User: The target is a NIPSNAP family protein from Streptomyces, possibly just one domain of it, and the binder is a nanobody.

Target sequence: MITCVVEYVIDPVKIEAFERFGSRWMELVDRHGGQHHGYFLPSEGASDRALALFSFPSLAAYEEYRTLFGSDPDFIDADRIRDESGCVLRYERTFMRPLLPESS

Starting nanobody: EVQLVESGGGLVQAGGSLRLSCAASGSIDDDYDMGWYRQAPGKQRVVVASIFFSGRIKYSNSVKGRFTISRDNAKNTVYLQMNSLKPEDTAVYYCWLVDYFDRAYWGQGTQVTVSS

Structure prediction before any mutation:
Amino acid sequence: MITCVVEYVIDPVKIEAFERFGSRWMELVDRHGGQHHGYFLPSEGASDRALALFSFPSLAAYEEYRTLFGSDPDFIDADRIRDESGCVLRYERTFMRPLLPESS
Amino acid sequence: EVQLVESGGGLVQAGGSLRLSCAASGSIDDDYDMGWYRQAPGKQRVVVASIFFSGRIKYSNSVKGRFTISRDNAKNTVYLQMNSLKPEDTAVYYCWLVDYFDRAYWGQGTQVTVSS
């Protein structure tokens, strides 16, 4: 299992658009073989930083999932939220090995 | 914005070879996926070959051993070398790119026709 950690720099005045974007992406990741762990939004401190975490069985599985971005209407619609609002100014992604609390 | 321009298509006899090129221009980060899809008449567009940001390459089973994808980073160009072509390879071939921000781009397509 591999976890993608996405660090966003967002436009704070467009937080509602970012929330709509994140909600759509969480659903799409879960539908297409991933497990989304949530978006983490500004509360105290910096107003322009957010995180998203999601996991796939392997980097190869994540790469296969990315092939949907240009052809699947739901991904295209989700991209339009981000692009038209300009809510994401930049982001960086890092692939990490998860060490999670024990589960049954 | 990224623009993709395919070239190298044409008519070829079965068993022949073609080399497709796709030049990417515009604002491109170093960390992107590129690939080739094809669409035969009356069929859905399907993946042919991909080169991912990790450097991993994947081919569809129907082209393994016959097609080779490669990238020239200096020219922002991806190539598809197609050998041992068959009539069932006849399709419009589309270049495809997903950038660092998960935005997808398509080329206009180039026709490949393989005669028996």
């Amino acid at each position: 299992m591999i976890t993608c950690v996405v660090e966003y720099v967002i436009d704070p005045v467009k937080i509602e658009a970012f929330e709509r974007f994140g909600s759509r992406w969480m659903e799409l990741v879960d539908r297409h073989g991933g497990q989304h762990h949530g978006y983490f939004l500004p509360s105290e401190g910096a107003s322009d930083r957010a995180l998203a975490l999601f996991s796939f069985p392997s980097l190869a599985a994540y790469e296969e999932y990315r092939t949907l971005f240009g052809s699947d209407p739901d991904f295209i619609d989700a991209d339009r939220i981000r692009d038209e609002s300009g809510c994401v100014l930049r982001y960086e992604r890092t692939f990490m090995r998860p060490l999670l609390p024990e589960s049954s | 914005e990224v623009q993709l321009v395919e070239s190298g298509g044409g008519l070829v006899q079965a068993g022949g070879s073609l080399r497709l090129s796709c030049a990417a221009s515009g604002s491109i980060d170093d960390d992107y996926d590129m690939g080739w899809y094809r669409q035969a008449p009356g069929k859905q567009r399907v993946v042919v070959a991909s080169i991912f940001f990790s450097g991993r390459i994947k081919y569809s089973n129907s082209v393994k051993g016959r097609f080779t994808i490669s990238r020239d980073n200096a020219k922002n160009t991806v190539y598809l070398q197609m050998n041992s072509l068959k009539p069932e390879d006849t399709a419009v071939y589309y270049c495809w790119l997903v950038d660092y921000f998960d935005r997808a781009y398509w080329g206009q397509g180039t026709q490949v026709t393989v005669s028996s």

Where is the site?

Model: It spans the target's helical stretch from A60 to F69, the G70 to D72 loop, helical residues from P73 to D83, and the strand from R90 to R93. Both chains are numbered sequentially, with no antibody scheme. All structures and binding effects here are computational predictions, not experimental measurements. Each variant is compared with the template, the best design so far.

User: What does V98->F do in the nanobody's CDR3?

Model: The predicted effect is negative. V98 rests against target R66 and F69, whereas the variant has no reliable pose. A phenyl ring is probably too bulky there. The starting design remains the template.

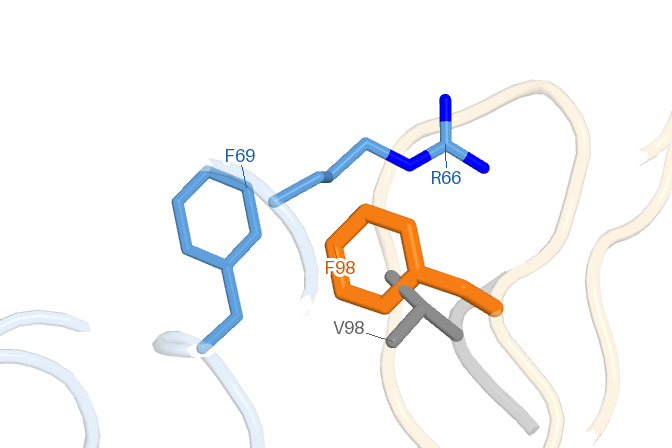
V98->F beside target R66 and F69, with the old side chain gray, the new one orange and target residues blue. Throughout, dashed lines are the polar contacts of just the one model drawn; the discussion ignores those that don't recur across predictions.

User: And D102->Q, further along CDR3?

Model: This is predicted to be neutral, so the template stays. Glutamine gives up the aspartate's salt bridges to target R66 and R93, but keeps the Y91 hydrogen bond and F69 contact and reaches W25. A negative charge appears dispensable here.

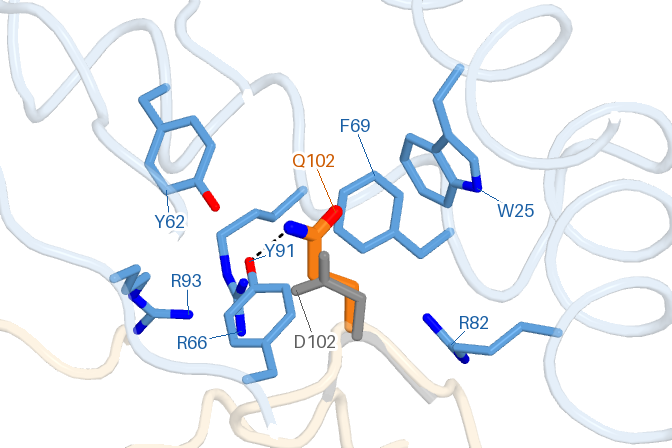
D102->Q with target W25, R66, F69, Y91 and R93.

User: What about D33->E/F101->L, in CDR1 and CDR3?

Model: The pair is computed to be unfavorable and is dropped. In the template, D33 forms a salt bridge with target R66, while F101 lies against R90 and Y91. The variant cannot be placed with confidence, and either the longer acid or the missing ring could be responsible.

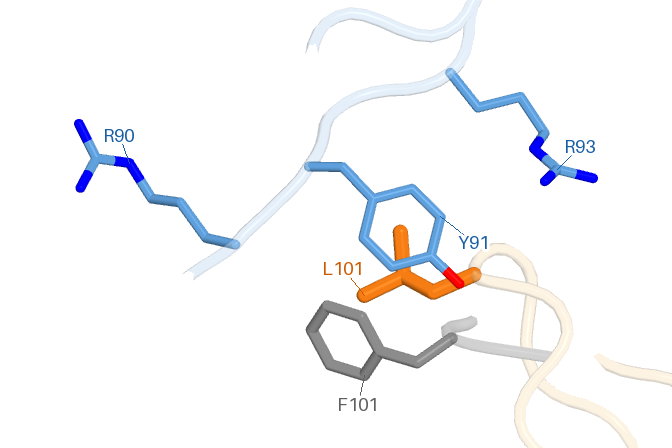
F101->L with target R90, Y91 and R93.

User: How does Y100->W in CDR3 fare?

Model: It is predicted to be neutral and is not kept. Tyrosine contacts target E92 and R93 and hydrogen-bonds to Y91 and R93; tryptophan lies against R93 and F95 without those bonds. Binder D102 loses its bond to Y91, while binder Y37 gains one to the target's G70 backbone. The changes seem to cancel.

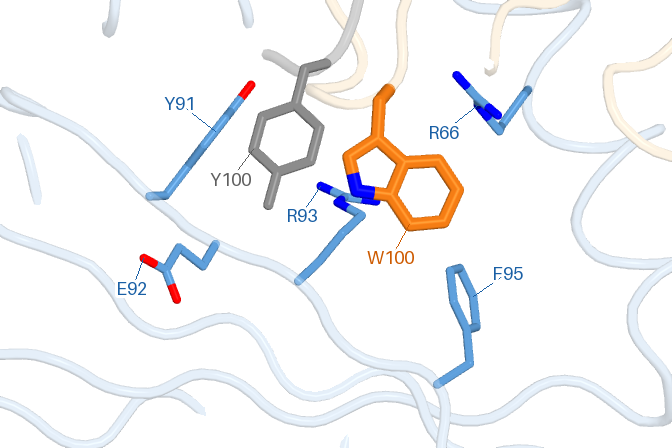
Y100->W with target Y91, E92, R93 and F95.

User: What happens with D31->E/D102->G, in CDR1 and CDR3?

Model: The predicted effect is negative, leaving the template unchanged. D31 only grazes target R93, while D102 engages R66, F69, Y91 and R93. Glycine removes that side chain and may loosen the loop, but no dependable pose emerges and the replacements cannot be separated.

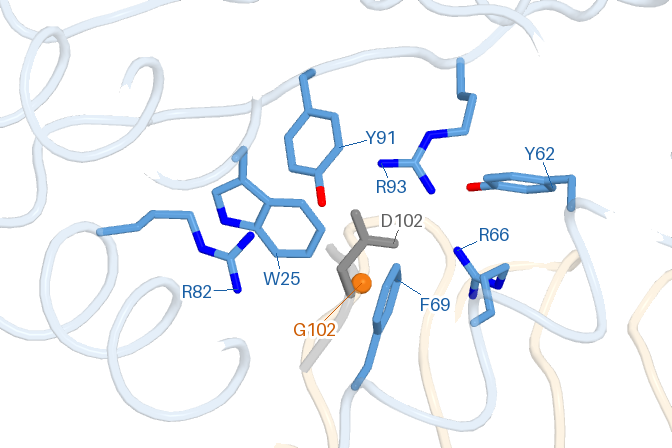
D102->G with target R66, F69, Y91 and R93.

User: And F101->W/D102->S, side by side in CDR3?

Model: This variant is predicted to be beneficial and becomes the template. W101 retains the backbone hydrogen bond to target R82 and extends its contacts from R90 and Y91 to L89. S102 trades the salt bridges for a hydrogen bond to R66 and still touches F69. A broader ring beside a compact polar residue may fit better, though neither earns the credit alone.

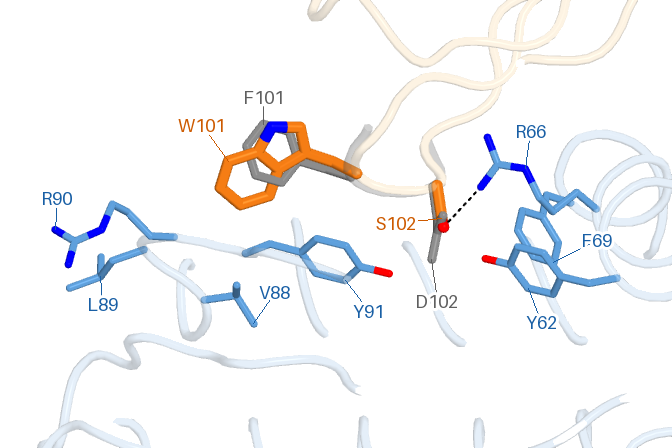
F101->W/D102->S with target R66, F69, L89, R90 and Y91.

User: What does F52->V do in CDR2?

Model: It is predicted to be strongly deleterious and is discarded. F52 covers target E63 and T67, and with valine no trustworthy pose is found. The shorter side chain probably cannot span that helix surface.

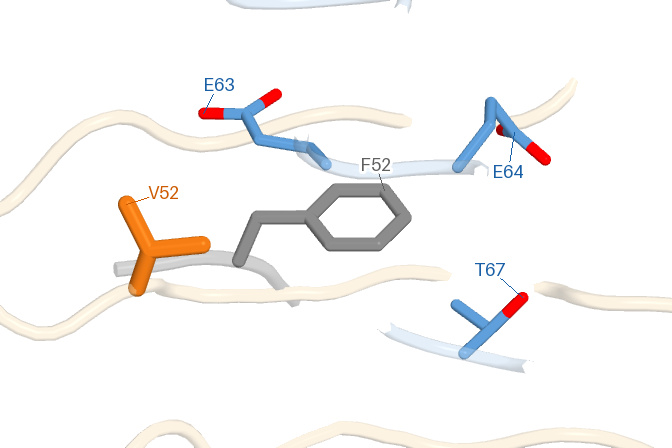
F52->V with target E63, E64 and T67.

User: How about F53->S/K58->S, both in CDR2?

Model: The pair is computed to be highly favorable, making it the new template. F53 contacts a broad target patch including Y62, R66 and F95, whereas S53 has no lasting contact. S58 hydrogen-bonds to target E64 in place of lysine's salt bridge. Some hydrogen bonds elsewhere vanish, but binder framework residue Y37 gains bonds to the backbone of target G70 and S71. The local losses do not explain the gain; smaller side chains may let the nanobody settle differently.

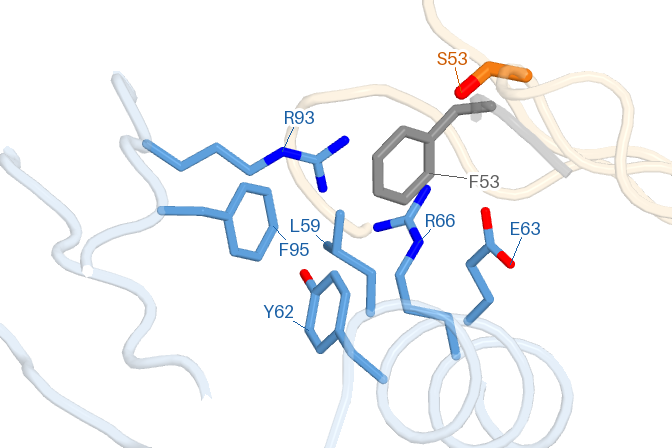
F53->S with target L59, Y62, E63, R66, R93 and F95.

User: What about R56->K/S102->G, in CDR2 and CDR3?

Model: The predicted effect is strongly negative, so neither is kept. R56 forms salt bridges with target E63 and E64 and bonds to the A60 backbone, while S102 bonds to R66. The variant's placement is uncertain. Lysine may not reproduce arginine's spread of bonds, and glycine has no hydroxyl to offer.

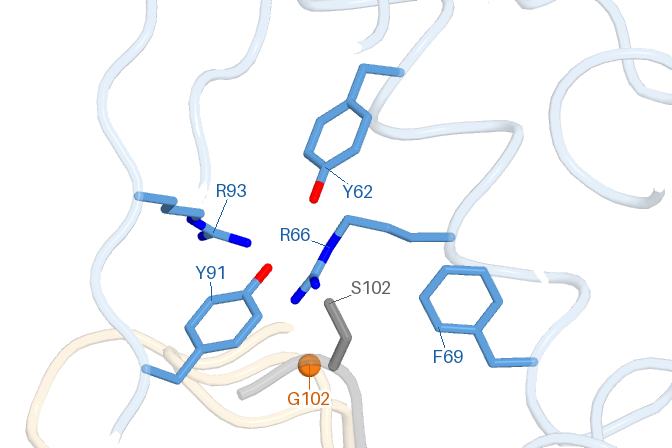
S102->G laid onto the earlier design's pose, with target R66, F69, Y91 and R93.

User: What if W101->F restores the original CDR3 residue?

Model: That is predicted to be neutral, and tryptophan stays. Contact shrinks from target V88 through Y91 to Y91 alone, while binder R103 gains a salt bridge with D83 but approaches the like-charged R82. Either ring seems adequate in this template.

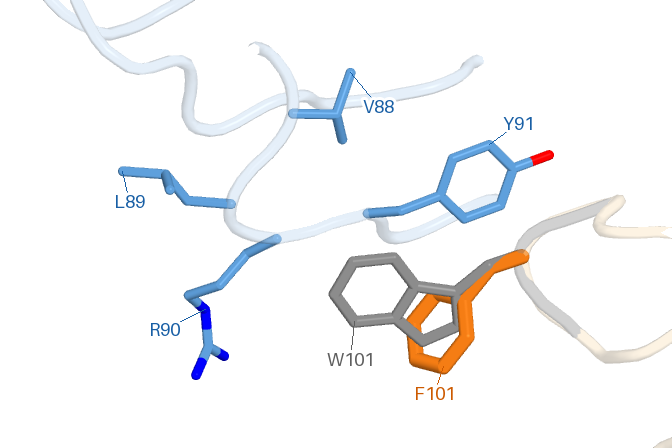
W101->F with target V88, L89, R90 and Y91.

User: And D99->L in CDR3?

Model: It is computed to be highly unfavorable and is rejected. D99 hydrogen-bonds to target R66 through its backbone, while leucine only brushes R66 and R93. Binder V98 loses its backbone bond to R66, and binder D31 its salt bridge with R93. The aspartate may hold the loop in shape near these arginines.

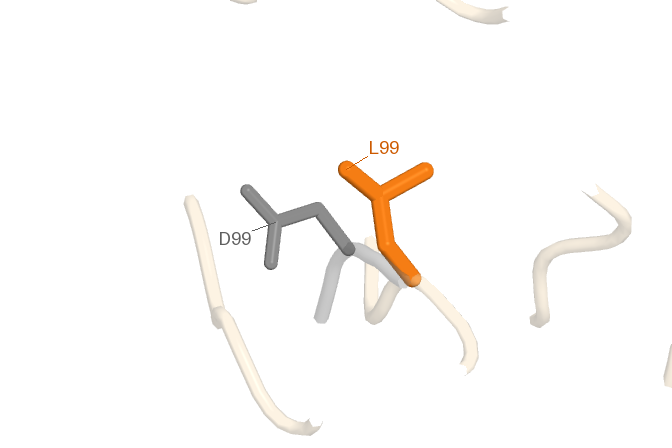
D99->L, with no target residue near enough to be drawn.

User: How does S54->R/S58->I in CDR2 compare?

Model: The predicted effect is neutral, so the template stands. R54 turns a hydrogen bond with target E63 into a salt bridge and touches L59, while I58 gives up the hydrogen bond to E64. These may offset each other, or both positions may simply be tolerant.

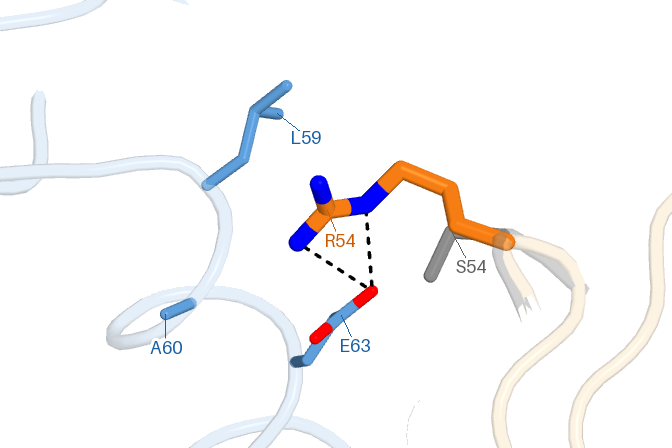
S54->R with target L59, A60 and E63.

User: What about S58->G/V98->I, in CDR2 and CDR3?

Model: This is predicted to be neutral and is not adopted. G58 hardly reaches target E64. I98 preserves valine's contacts with R66 and F69 and adds T67. Position 98 apparently has room for an extra methyl group, though not for the ring tried earlier.

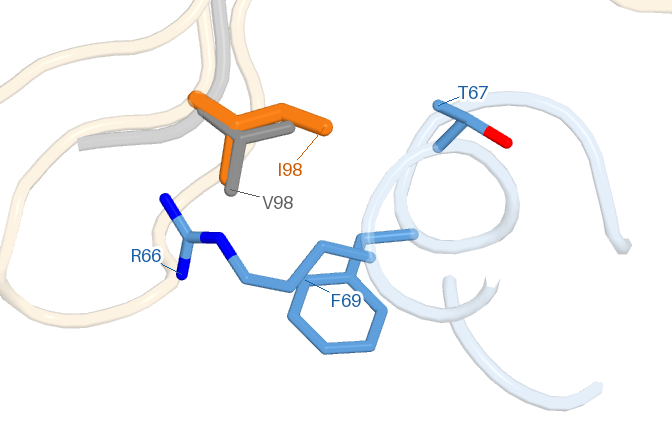
V98->I with target R66, T67 and F69.

User: And S54->N/Y100->K, in those same loops?

Model: The combination is predicted to be strongly deleterious and is set aside. In the template, S54 bonds to target E63 and Y100 lies along Y91, E92 and R93. The variant yields no convincing pose. Exchanging a ring for a positive charge near R93 is a plausible cause, but asparagine may contribute.

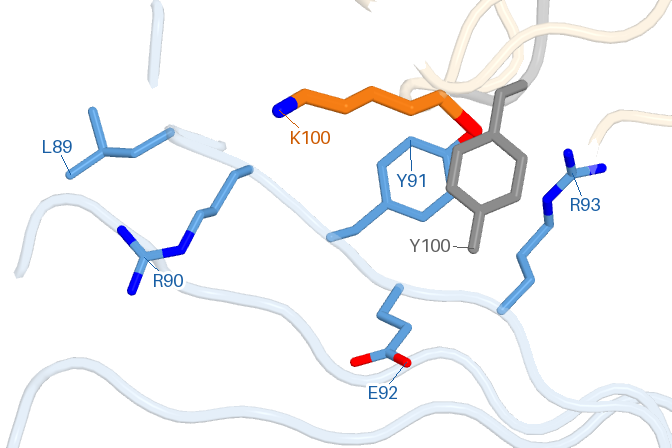
Y100->K with target R90, Y91, E92 and R93.

User: What does R103->K do in CDR3?

Model: The predicted effect is positive, and the template now carries it. Arginine only skims target R82 and D83, whereas lysine forms salt bridges with D79 and D83. Backbone hydrogen bonds also appear from binder Y100 to target R93, and from binder W101 and S102 to target R82. The compact charged tip probably fits these acids better and helps seat the loop.

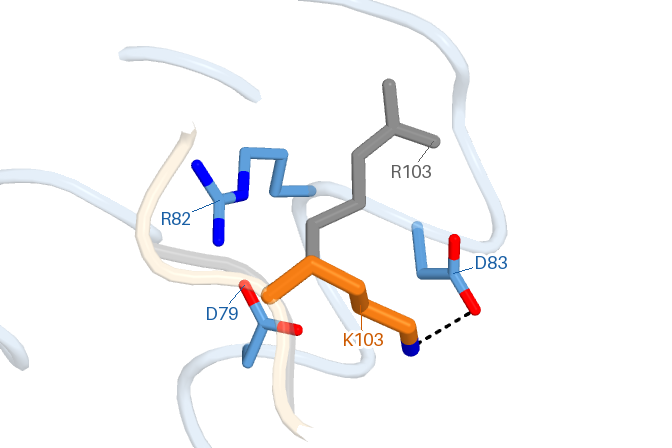
R103->K with target D79, R82 and D83.

User: How about S102->D/K103->R, restoring both starting residues?

Model: This is computed to be unfavorable, so serine and lysine remain. D102 regains salt bridges with target R66 and R93 but lacks serine's backbone bond to R82, and R103 loses the salt bridges to D79 and D83. Undoing the lysine could by itself account for the decline.

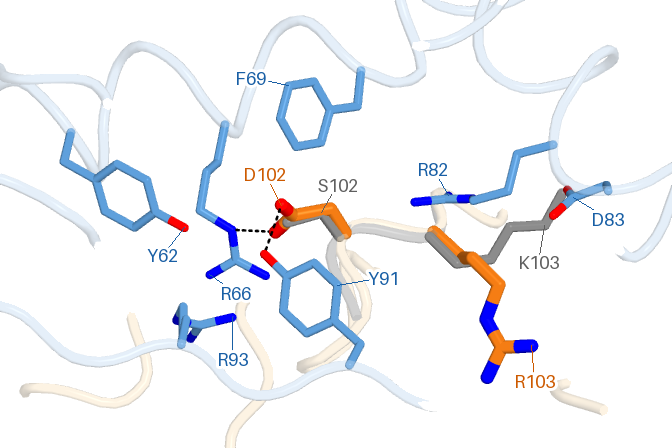
S102->D/K103->R with target R66, D79's helix neighbors R82 and D83, Y91 and R93.

User: What happens with D99->S/S102->Y in CDR3?

Model: The predicted effect is strongly negative, and the template is retained. S99 loses the backbone bond to target R66. Y102 touches Y62, R66, F69 and R93, but serine's bonds to R66, R82 and Y91 are gone, and binder V98 loses its hold on R66 and F69. The ring may crowd the loop, or the missing aspartate may unsettle it.

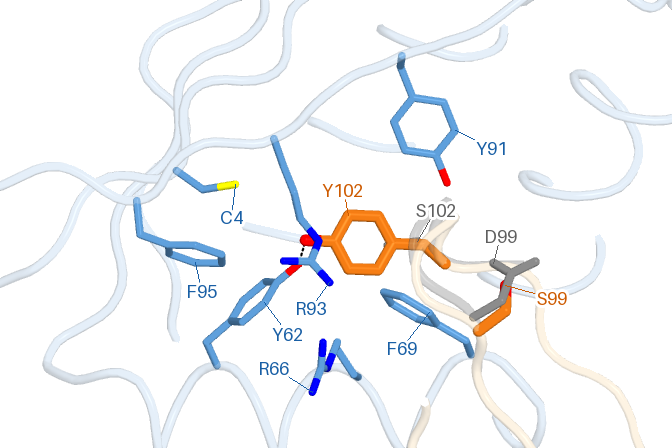
D99->S/S102->Y with target Y62, R66, F69, Y91 and R93.

User: And D33->W/F52->Y, in CDR1 and CDR2?

Model: This variant is computed to be highly unfavorable and is not kept. Tryptophan cannot make D33's salt bridge with target R66, and tyrosine adds a hydroxyl where F52 meets E63, E64 and T67. Without a reliable pose, the blame cannot be assigned.

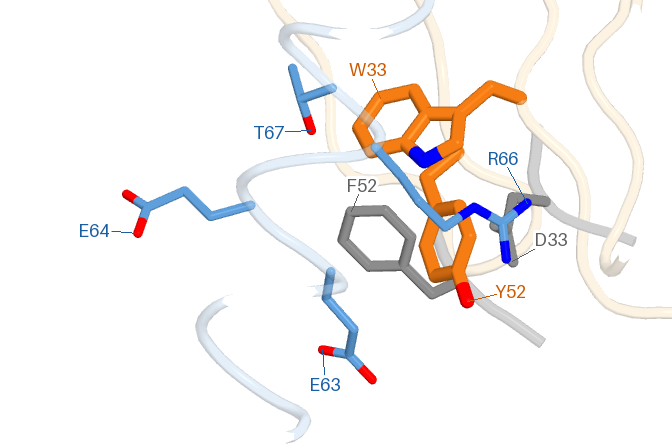
D33->W/F52->Y with target E63, E64, R66 and T67.

User: What about D31->L/Y100->Q, in CDR1 and CDR3?

Model: These replacements are predicted to be strongly deleterious together, and the template holds. L31 loses the salt bridge with target R93. Q100 keeps a backbone bond to R93 but not the ring's contact with Y91 through R93. Binder W101 and S102 also lose their bonds to target R82, suggesting that the loop shifts.

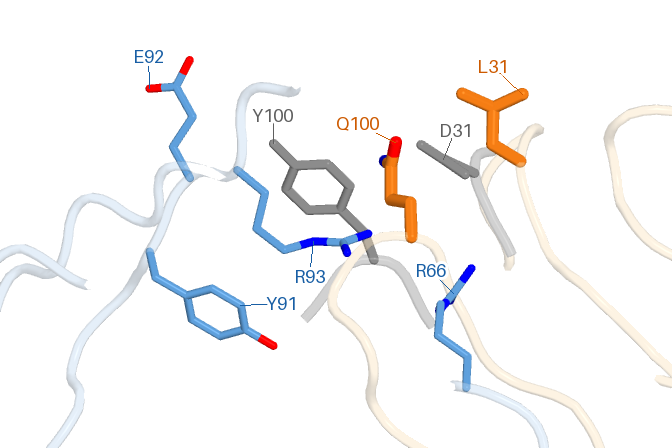
D31->L/Y100->Q with target R66, Y91, E92 and R93.

User: Which design is best overall?

Model: The one carrying F53->S/K58->S/F101->W/D102->S/R103->K. Its predicted binding is far better than the starting design's, and its interface is modelled with confidence.

Final nanobody: EVQLVESGGGLVQAGGSLRLSCAASGSIDDDYDMGWYRQAPGKQRVVVASIFSSGRISYSNSVKGRFTISRDNAKNTVYLQMNSLKPEDTAVYYCWLVDYWSKAYWGQGTQVTVSS

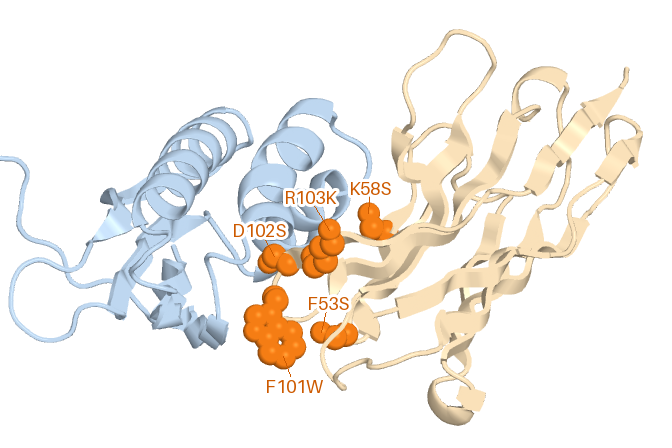
The whole final complex, with the target pale blue, the binder pale orange and side chains that differ from the start as orange spheres.

User: What does this target want from a binder?

Model: The predictions favor matching its charged patches. Binder D31 and D33 meet target R93 and R66, binder R56 meets target E63 and E64, and binder K103 meets target D79 and D83. Support is clearest for lysine at 103, since the others change only in pairs.

In CDR3, they favor valine or isoleucine at 98 against target R66 and F69, aspartate at 99, and aromatic rings at 100 and 101 along the target strand. At 102, a modest polar side chain such as serine suffices. In CDR2, they favor phenylalanine at 52 over the target helix and the serine pair at 53 and 58, although 54 and 58 tolerate some alternatives. Framework Y37 holds the backbone around target G70.

The replacements to avoid, by these predictions, are phenylalanine at 98, valine at 52 and leucine at 99. On evidence from paired changes, it is also safer to avoid losing the rings at 100 and 101, or placing glycine or tyrosine at 102.